The target is an SRPBCC domain-containing protein from Xanthomonadales.

Target sequence: MIARRWAAMLLAGGLAVSAQAAVKDQAANGFTVENSQWVPVTPEAAWKGLAEIGQWWPKDHTWWGDASRLSLEPRAGGCFCEIDGLRQARHMTVVFAEAGKLLRLTGGLGPLQGMGLSGAMEWRLAEENGGTRITQWYRAGGYTPDDLRTLAPVVDRVQAQQLGGLAEYLRKGG

Starting minibinder: MPLIAMLKIFLEVYFKDDDFVKKLEKANPDDLIDAFYKYVKKNGKVNDKTRKLFKIFKRFAEFER

Modelled complex:
Amino acid sequence: MIARRWAAMLLAGGLAVSAQAAVKDQAANGFTVENSQWVPVTPEAAWKGLAEIGQWWPKDHTWWGDASRLSLEPRAGGCFCEIDGLRQARHMTVVFAEAGKLLRLTGGLGPLQGMGLSGAMEWRLAEENGGTRITQWYRAGGYTPDDLRTLAPVVDRVQAQQLGGLAEYLRKGG
Amino acid sequence: MPLIAMLKIFLEVYFKDDDFVKKLEKANPDDLIDAFYKYVKKNGKVNDKTRKLFKIFKRFAEFER
């Protein structure tokens, strides 16, 4: 009886965690994605590197192809913006900032804005094993004639690449 | 430019054909959409998911014009 209970809990816990590591949930009108990386830096260093978004964001994930045109102001009301001369975009707006712990933004990232979609994105920083666990979480949705379930795994992989860029930047000493 | 990055990732997620994705890296968006449709049709993978995704990427291509 006791051994059966322990085996069932281990199997259920392991399977649930493994099955939901990237796309957390999805529906026709929205989805939630989450990705994490561990980096061997302090939360303060990770926060500083996070704010230097033009140094690590993939250039292919920009409207105009030059990541150095990106800026991120990590304060309430701050812009995550791309400005290339007279061309400009507000990718998202910061709505919560606690340095070294949590940055929350609102908006539709990249082409999701043009689809009439919006959401919330968080970068969560937690001290772990002498370094920092960085989690990028994003929930987006809205009214749309499109079925977003097929787009969710793509958005997840896009954001995994973004977080991978940050992790690489921080591992190099940022 | 976001269209080409999203399309490459889309093909990687749903088709797992790295050689095809690499061949498309230099195409403009309209060529990518046509090549995607021909690839799906040739490989017998036309279904509800691929039709829905084709619609989404066609709309992205229109946004970039």
């Amino acid at each position: 009886m006791i051994a059966r209970r322990w085996a069932a809990m281990l199997l259920a816990g392991g399977l649930a965690v493994s099955a939901q590591a990237a796309v957390k949930d999805q529906a026709a009108n929205g989805f939630t994605v989450e990705n994490s990386q561990w980096v061997p830096v302090t939360p303060e260093a990770a926060w500083k590197g996070l704010a230097e978004i033009g140094q690590w964001w993939p250039k292919d994930h920009t409207w105009w192809g030059d990541a150095s045109r990106l800026s991120l102001e990590p304060r309430a009301g701050g812009c995550f913006c791309e400005i290339d001369g007279l061309r400009q975009a507000r990718h998202m707006t910061v709505v919560f900032a606690e340095a070294g712990k949590l940055l929350r933004l609102t908006g539709g990232l990249g082409p999701l804005q043009g689809m009439g979609l919006s959401g919330a994105m968080e970068w969560r920083l937690a001290e772990e094993n002498g370094g920092t666990r960085i989690t990028q979480w994003y929930r987006a949705g809205g009214y749309t004639p499109d079925d977003l379930r097929t787009l969710a795994p793509v958005v997840d992989r896009v954001q995994a690449q973004q977080l991978g860029g940050l992790a690489e930047y921080l591992r190099k000493g940022g | 430019m976001p269209l080409i990055a999203m399309l490459k990732i889309f093909l990687e997620v749903y088709f797992k054909d790295d050689d095809f994705v690499k061949k498309l890296e230099k195409a403009n968006p309209d060529d990518l959409i046509d090549a995607f449709y021909k690839y799906v049709k040739k490989n017998g993978k036309v279904n509800d998911k691929t039709r829905k995704l084709f619609k989404i990427f066609k709309r992205f291509a229109e946004f970039e014009r």

Nothing was measured in a lab: all structures were computed, and each effect was judged from the predicted interface.

## Variant 1

Changing M to L at position 6 and L to V at position 53 was predicted to strengthen binding, and both substitutions were kept. In helix 1, M6 had rested on target P111, whereas L6 only grazed target V154. In helix 4, V53 met target T150 as leucine had. A new backbone hydrogen bond between binder M1 and target T62 may have helped.

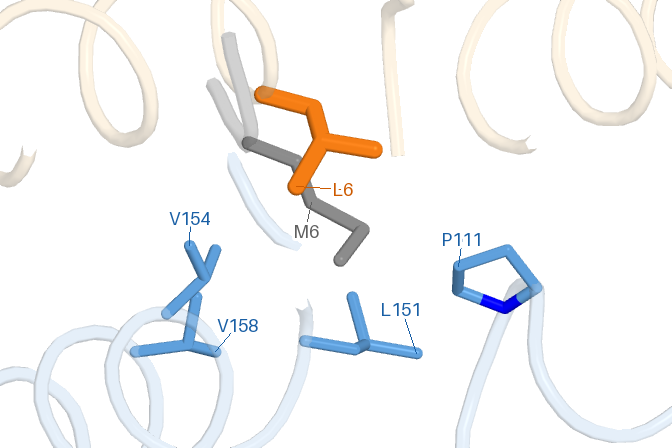
M to L at position 6 near target P111, V154 and V158, with the old side chain gray, the new one orange and target residues blue. These views use one predicted model apiece and draw its polar contacts as dashes; the text goes by what most predictions agree on, which may be fewer bonds.

## Variant 2

With F to G at position 10 and F to W at position 63, the design underperformed the incumbent in silico. The binder's new tryptophan added contact with target P111, but G10 all but lost target V154. Glycine probably left that nonpolar surface uncovered and loosened helix 1.

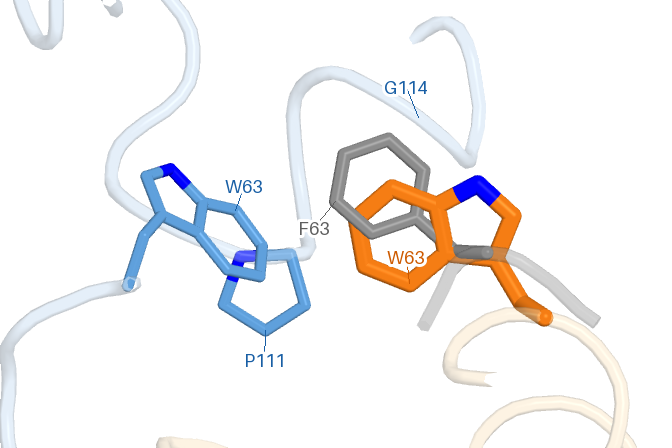
F to W at binder position 63, beside target W63, P111 and G114.

## Variant 3

I to V at position 9 and V to I at position 13 left predicted affinity about level and were not adopted. V9 still lay against target V154, R157 and V158, suggesting that the smaller branched side chain sufficed. I13 added contact with target R157 but offered no charge to pair with it.

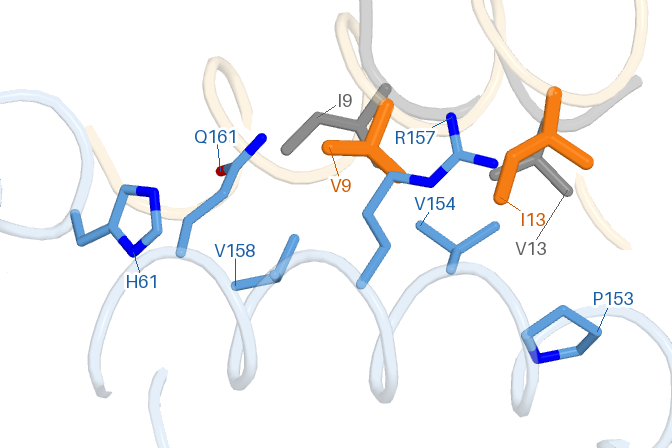
I to V at position 9 and V to I at position 13, near target P153, V154, R157 and V158.

## Variant 4

P to T at position 2 with I to V at position 9 was predicted to be harmless, though no better, so the incumbent stayed. In the N-terminal loop, proline's packing against target D60 gave way to glancing contact with target D60 and T62. V9 again kept isoleucine's partners.

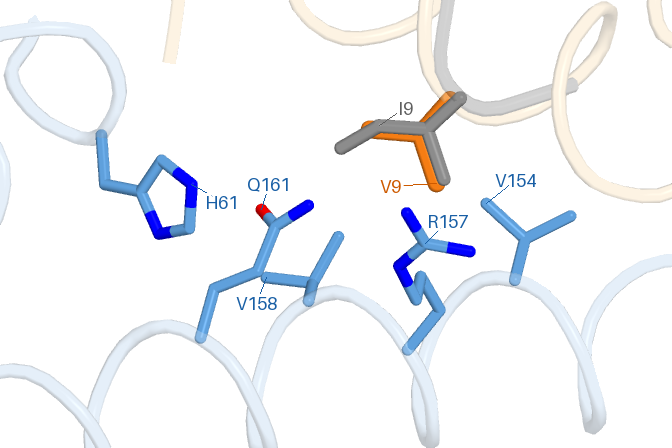
I to V at position 9, near target V154, R157 and V158.

## Variant 5

This variant combined E to P at position 12, K to Y at 49, K to Q at 52 and F to Y at 63. Predicted affinity fell sharply. The complex could not be modelled reliably, leaving the new contacts unknown. The substitutions removed the charges that had linked binder E12 to target R157 and binder K52 to target D147, and proline may have disrupted helix 1.

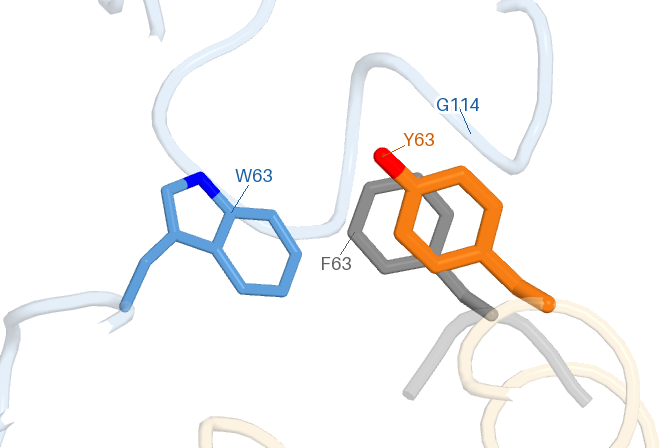
F to Y at binder position 63, beside target W63 and G114.

## Variant 6

P to T at position 2, F to M at 60 and F to L at 63 together outperformed the incumbent in silico and replaced it. T2 formed a backbone hydrogen bond with target D60. M60 retained target P111, M115 and L151, while L63 left target W63 to cover target P111, G114 and M115. Flexible aliphatic side chains may fit this nonpolar patch better than rings.

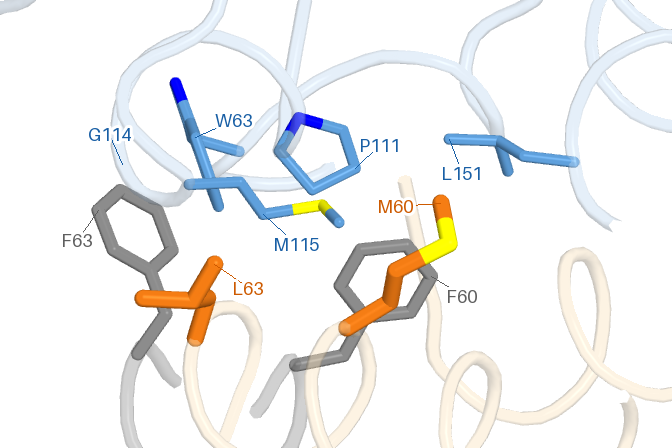
F to M at position 60 and F to L at position 63, near target W63, P111, G114, M115 and L151.

## Variant 7

M to T at position 1 and L to V at position 6 were predicted to weaken binding. M1 had contacted target H61 and V158 and hydrogen-bonded to the backbone of target T62; T1 merely skimmed target D60 and T62. Position 6 made little contact either way, so losing methionine's reach was the likelier cause.

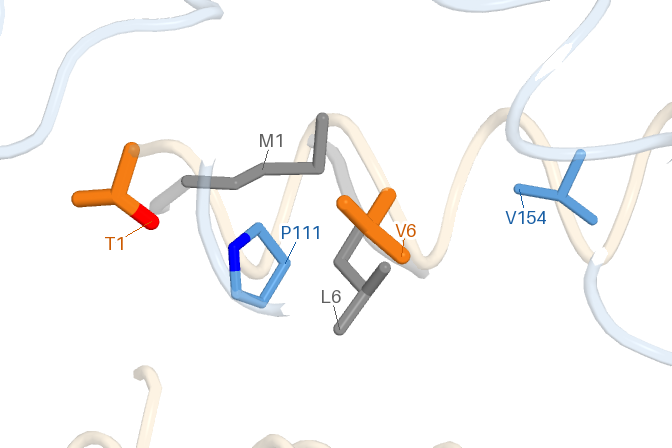
M to T at position 1 and L to V at position 6, with target P111 and V154 and the old binder overlaid on the new pose.

## Variant 8

M to S at position 1, T to N at 2, I to Y at 9 and Y to V at 14 were predicted to be very harmful. Y9 gained a hydrogen bond to target H61 but left target V154. Both N-terminal backbone hydrogen bonds vanished, as did Y14's bond to the backbone of target T150. Helix 1 apparently lost its hold at both ends.

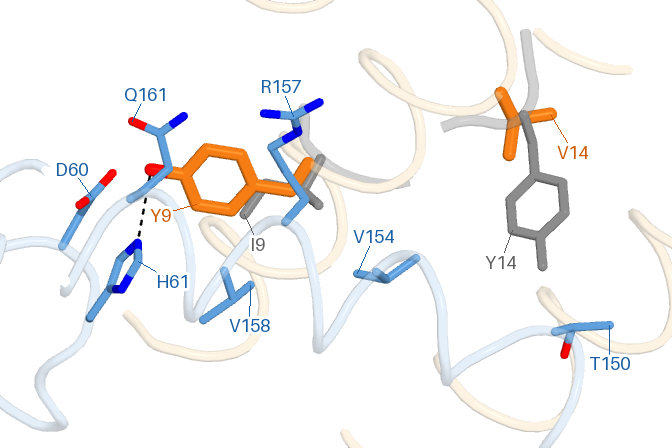
I to Y at position 9 and Y to V at position 14, near target H61, T150, V154 and R157.

## Variant 9

After I to F at position 56 and R to L at position 59, both in helix 4, predicted affinity fell. I56 had touched target D146, T150 and L151; F56 kept only L151. L59 could not sustain arginine's salt bridge to target D146, and binder K52 lost its bridge to target D147. This acidic loop seemed to favor positive partners.

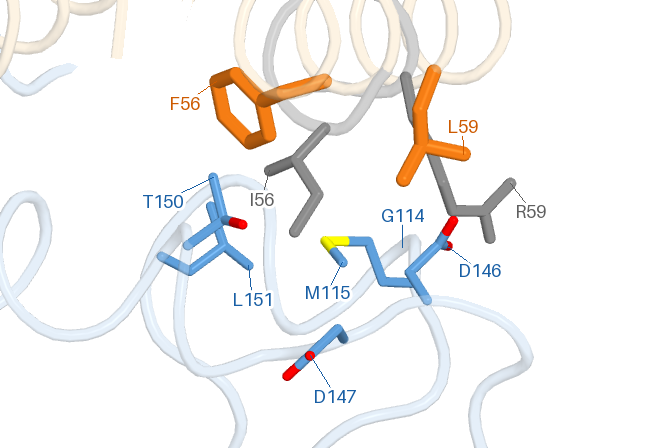
I to F at position 56 and R to L at position 59, near target D146, D147, T150 and L151.

## Variant 10

I to V at position 9 and V to D at position 13 were predicted to be helpful and entered the incumbent. D13 traded contact with target P153 and V154 for a salt bridge to target R157. The N-terminal backbone hydrogen bonds were lost, but M1 settled against target L109, L112 and V155. Since V9 had appeared in two neutral variants, the aspartate was the more plausible source of the gain.

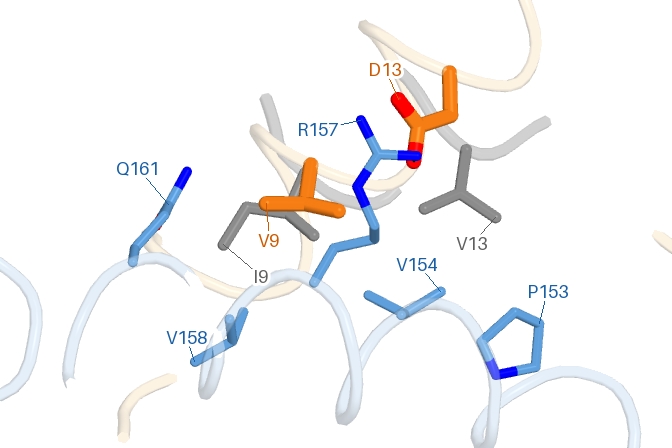
I to V at position 9 and V to D at position 13, near target P153, V154, R157 and V158.

## Variant 11

I to L at position 4, L to T at 6 and F to I at 10 underperformed badly in silico. Position 4 remained peripheral, and I10 still met target V154. L6, by now nestled against target V154, V155 and V158, became a threonine that made only faint contact. A short polar side chain was probably a poor match for these valines.

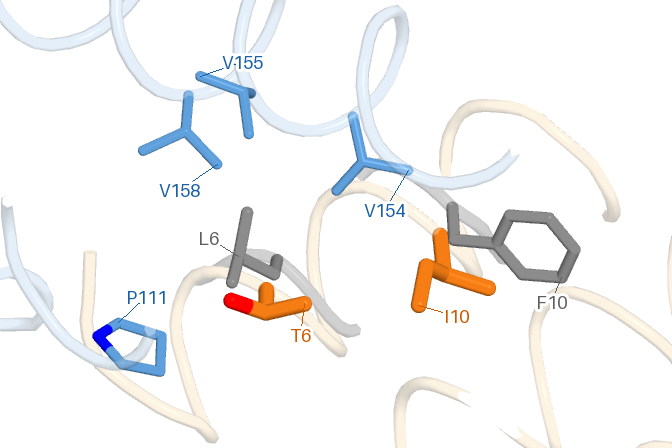
L to T at position 6 and F to I at position 10, near target V154, V155 and V158.

## Variant 12

Y to R at position 37 and V to A at position 40 made little difference to predicted binding and were dropped. Neither helix 3 position engaged the target before or after.

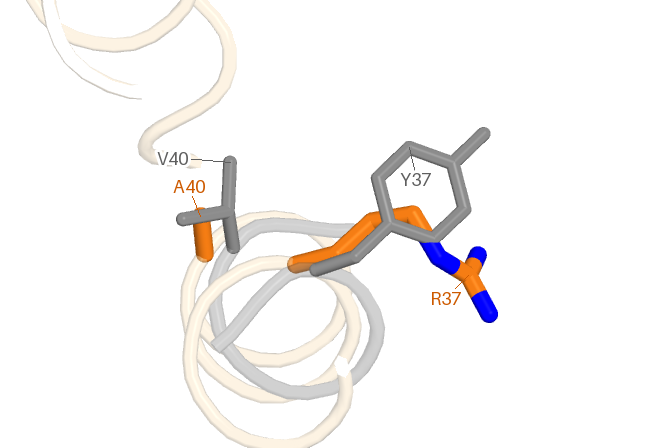
Y to R at position 37 and V to A at position 40, with no target residue near enough to draw.

## Variant 13

D to Y at position 13 and E to L at position 64 were predicted to weaken binding greatly. L64 touched target W63 just as glutamate had. Y13 lay against target P153 and R157 without the salt bridge, while binder M1 and L6 lost some nonpolar contact. The missing charge probably mattered.

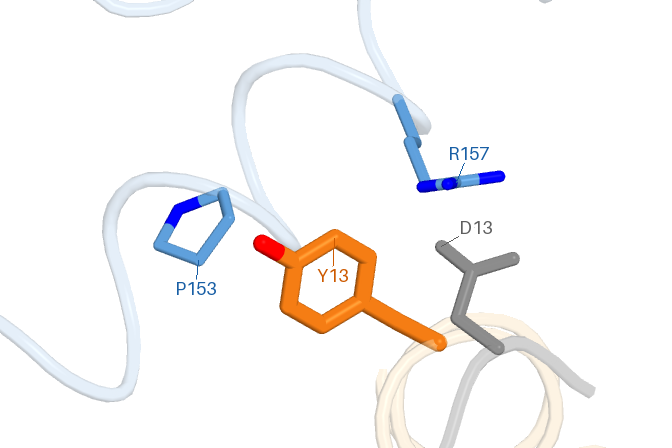
D to Y at position 13, beside target P153 and R157.

## Variant 14

With A to N at position 5, F to V at 10, D to I at 13 and R to G at 59, predicted affinity dropped steeply. N5 exchanged target H61 and V158 for target D60, and V10 scarcely reached target V154. I13 and G59 gave up the salt bridges to target R157 and D146, respectively. Any of these losses could have contributed.

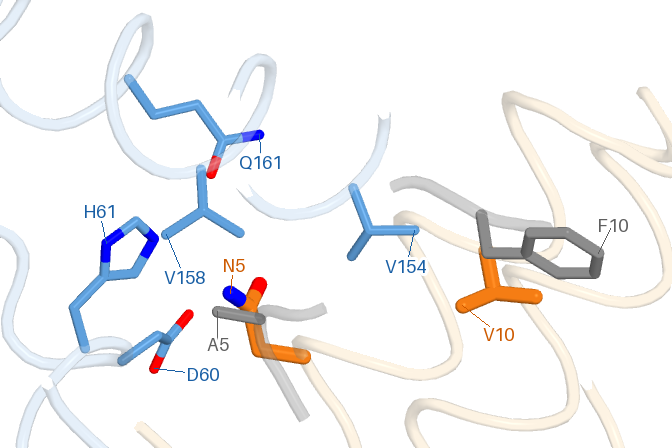
A to N at position 5 and F to V at position 10, near target D60, H61, V154 and V158.

## Variant 15

Predicted affinity rose with L to V at position 11 and K to E at position 42, and both were carried forward. Neither site, in helices 1 and 3, had a stable target contact before or after, so contacts did not explain the gain.

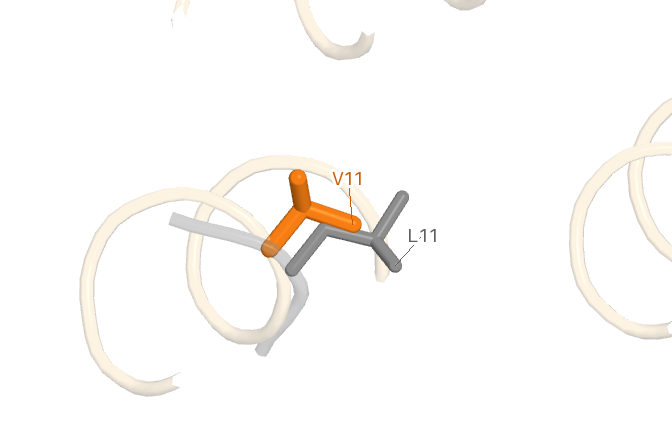
L to V at position 11, with no target residue near enough to draw.

## Variant 16

D to E at position 18, L to I at 32, N to K at 43 and V to I at 53 were predicted to strengthen binding, giving a new incumbent. Only position 53 met the target: valine had brushed target T150, whereas isoleucine packed against target T150 and L151. Its extra carbon may have filled a gap, though the other substitutions could also have helped.

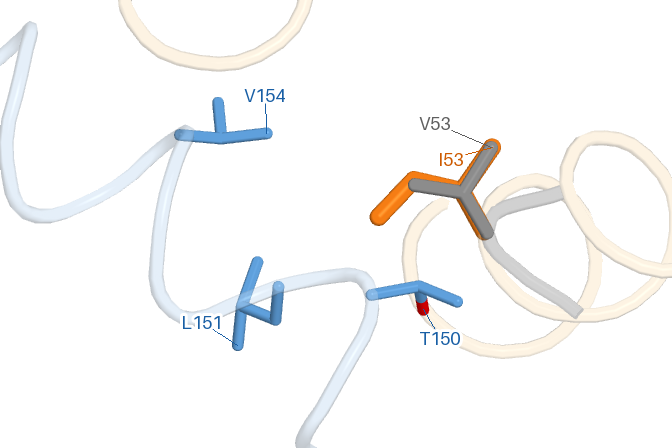
V to I at position 53, near target T150, L151 and V154.

## Variant 17

L to V at position 24 and T to N at position 50 underperformed the incumbent by a wide margin in silico. These sites in helices 2 and 4 stayed clear of the target, so contacts offered no explanation. The binder's own fold may have suffered.

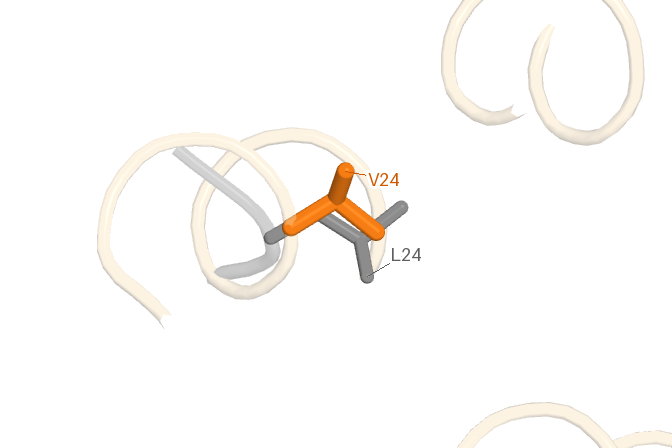
L to V at position 24, with no target residue near enough to draw.

## Variant 18

K to Q at position 8 and I to V at position 53 were predicted to be harmful. Neutral Q8 lost lysine's salt bridge to target D60, and V53 withdrew from target L151, hardly reaching target T150. The two effects could not be separated.

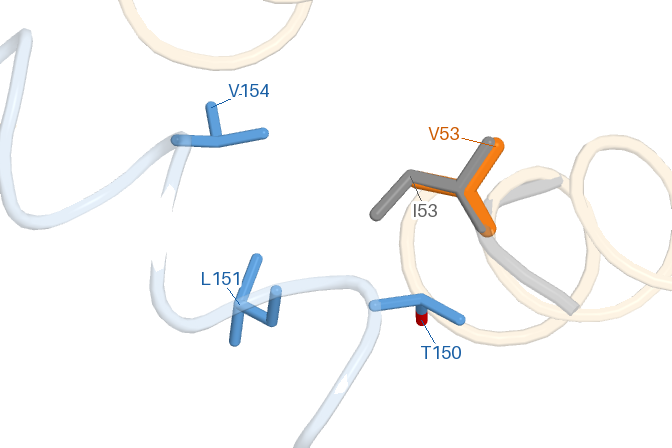
I to V at position 53, near target T150, L151 and V154.

## What the predictions favor

Variant 16 was the best design overall, with a confidently modelled interface and predicted binding far stronger than the starting design's.

Final sequence: MTLIALLKVFVEDYFKDEDFVKKLEKANPDDIIDAFYKYVKEKGKVNDKTRKIFKIFKRMAELER

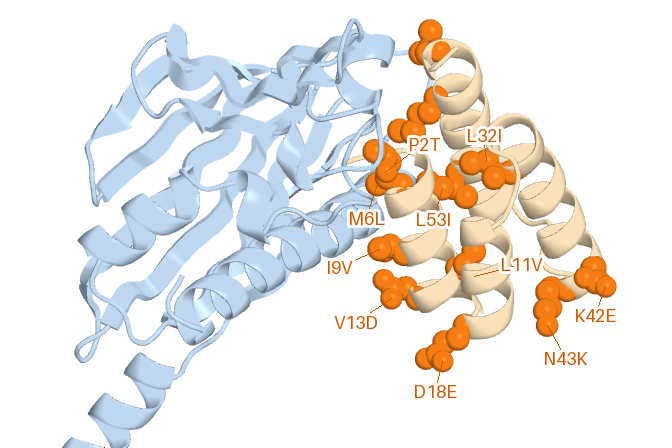
The final complex, with the target pale blue, the binder pale orange and side chains that differ from the start as orange spheres.

The predictions favored nonpolar packing from binder helices 1 and 4 and the N-terminus. Binder M1 reached target L109, L112, V155 and V158, while L6, V9 and F10 gathered around target V154. On helix 4, aliphatic I53, I56, M60 and L63 together covered target P111, G114, M115, T150 and L151.

Complementary charges accompanied this packing: acidic binder residues at 12 and 13 for target R157, and basic ones at 8 for target D60, 52 for target D147, and 55 and 59 for target D146.

The predictions argued against short polar residues at binder positions 1 and 6, glycine or valine at 10, aromatic rings at 9 and 56, proline within helix 1, and removal of the paired charges. Every variant combined substitutions, so these preferences remained inferences, and positions away from the interface also shifted predicted affinity in both directions.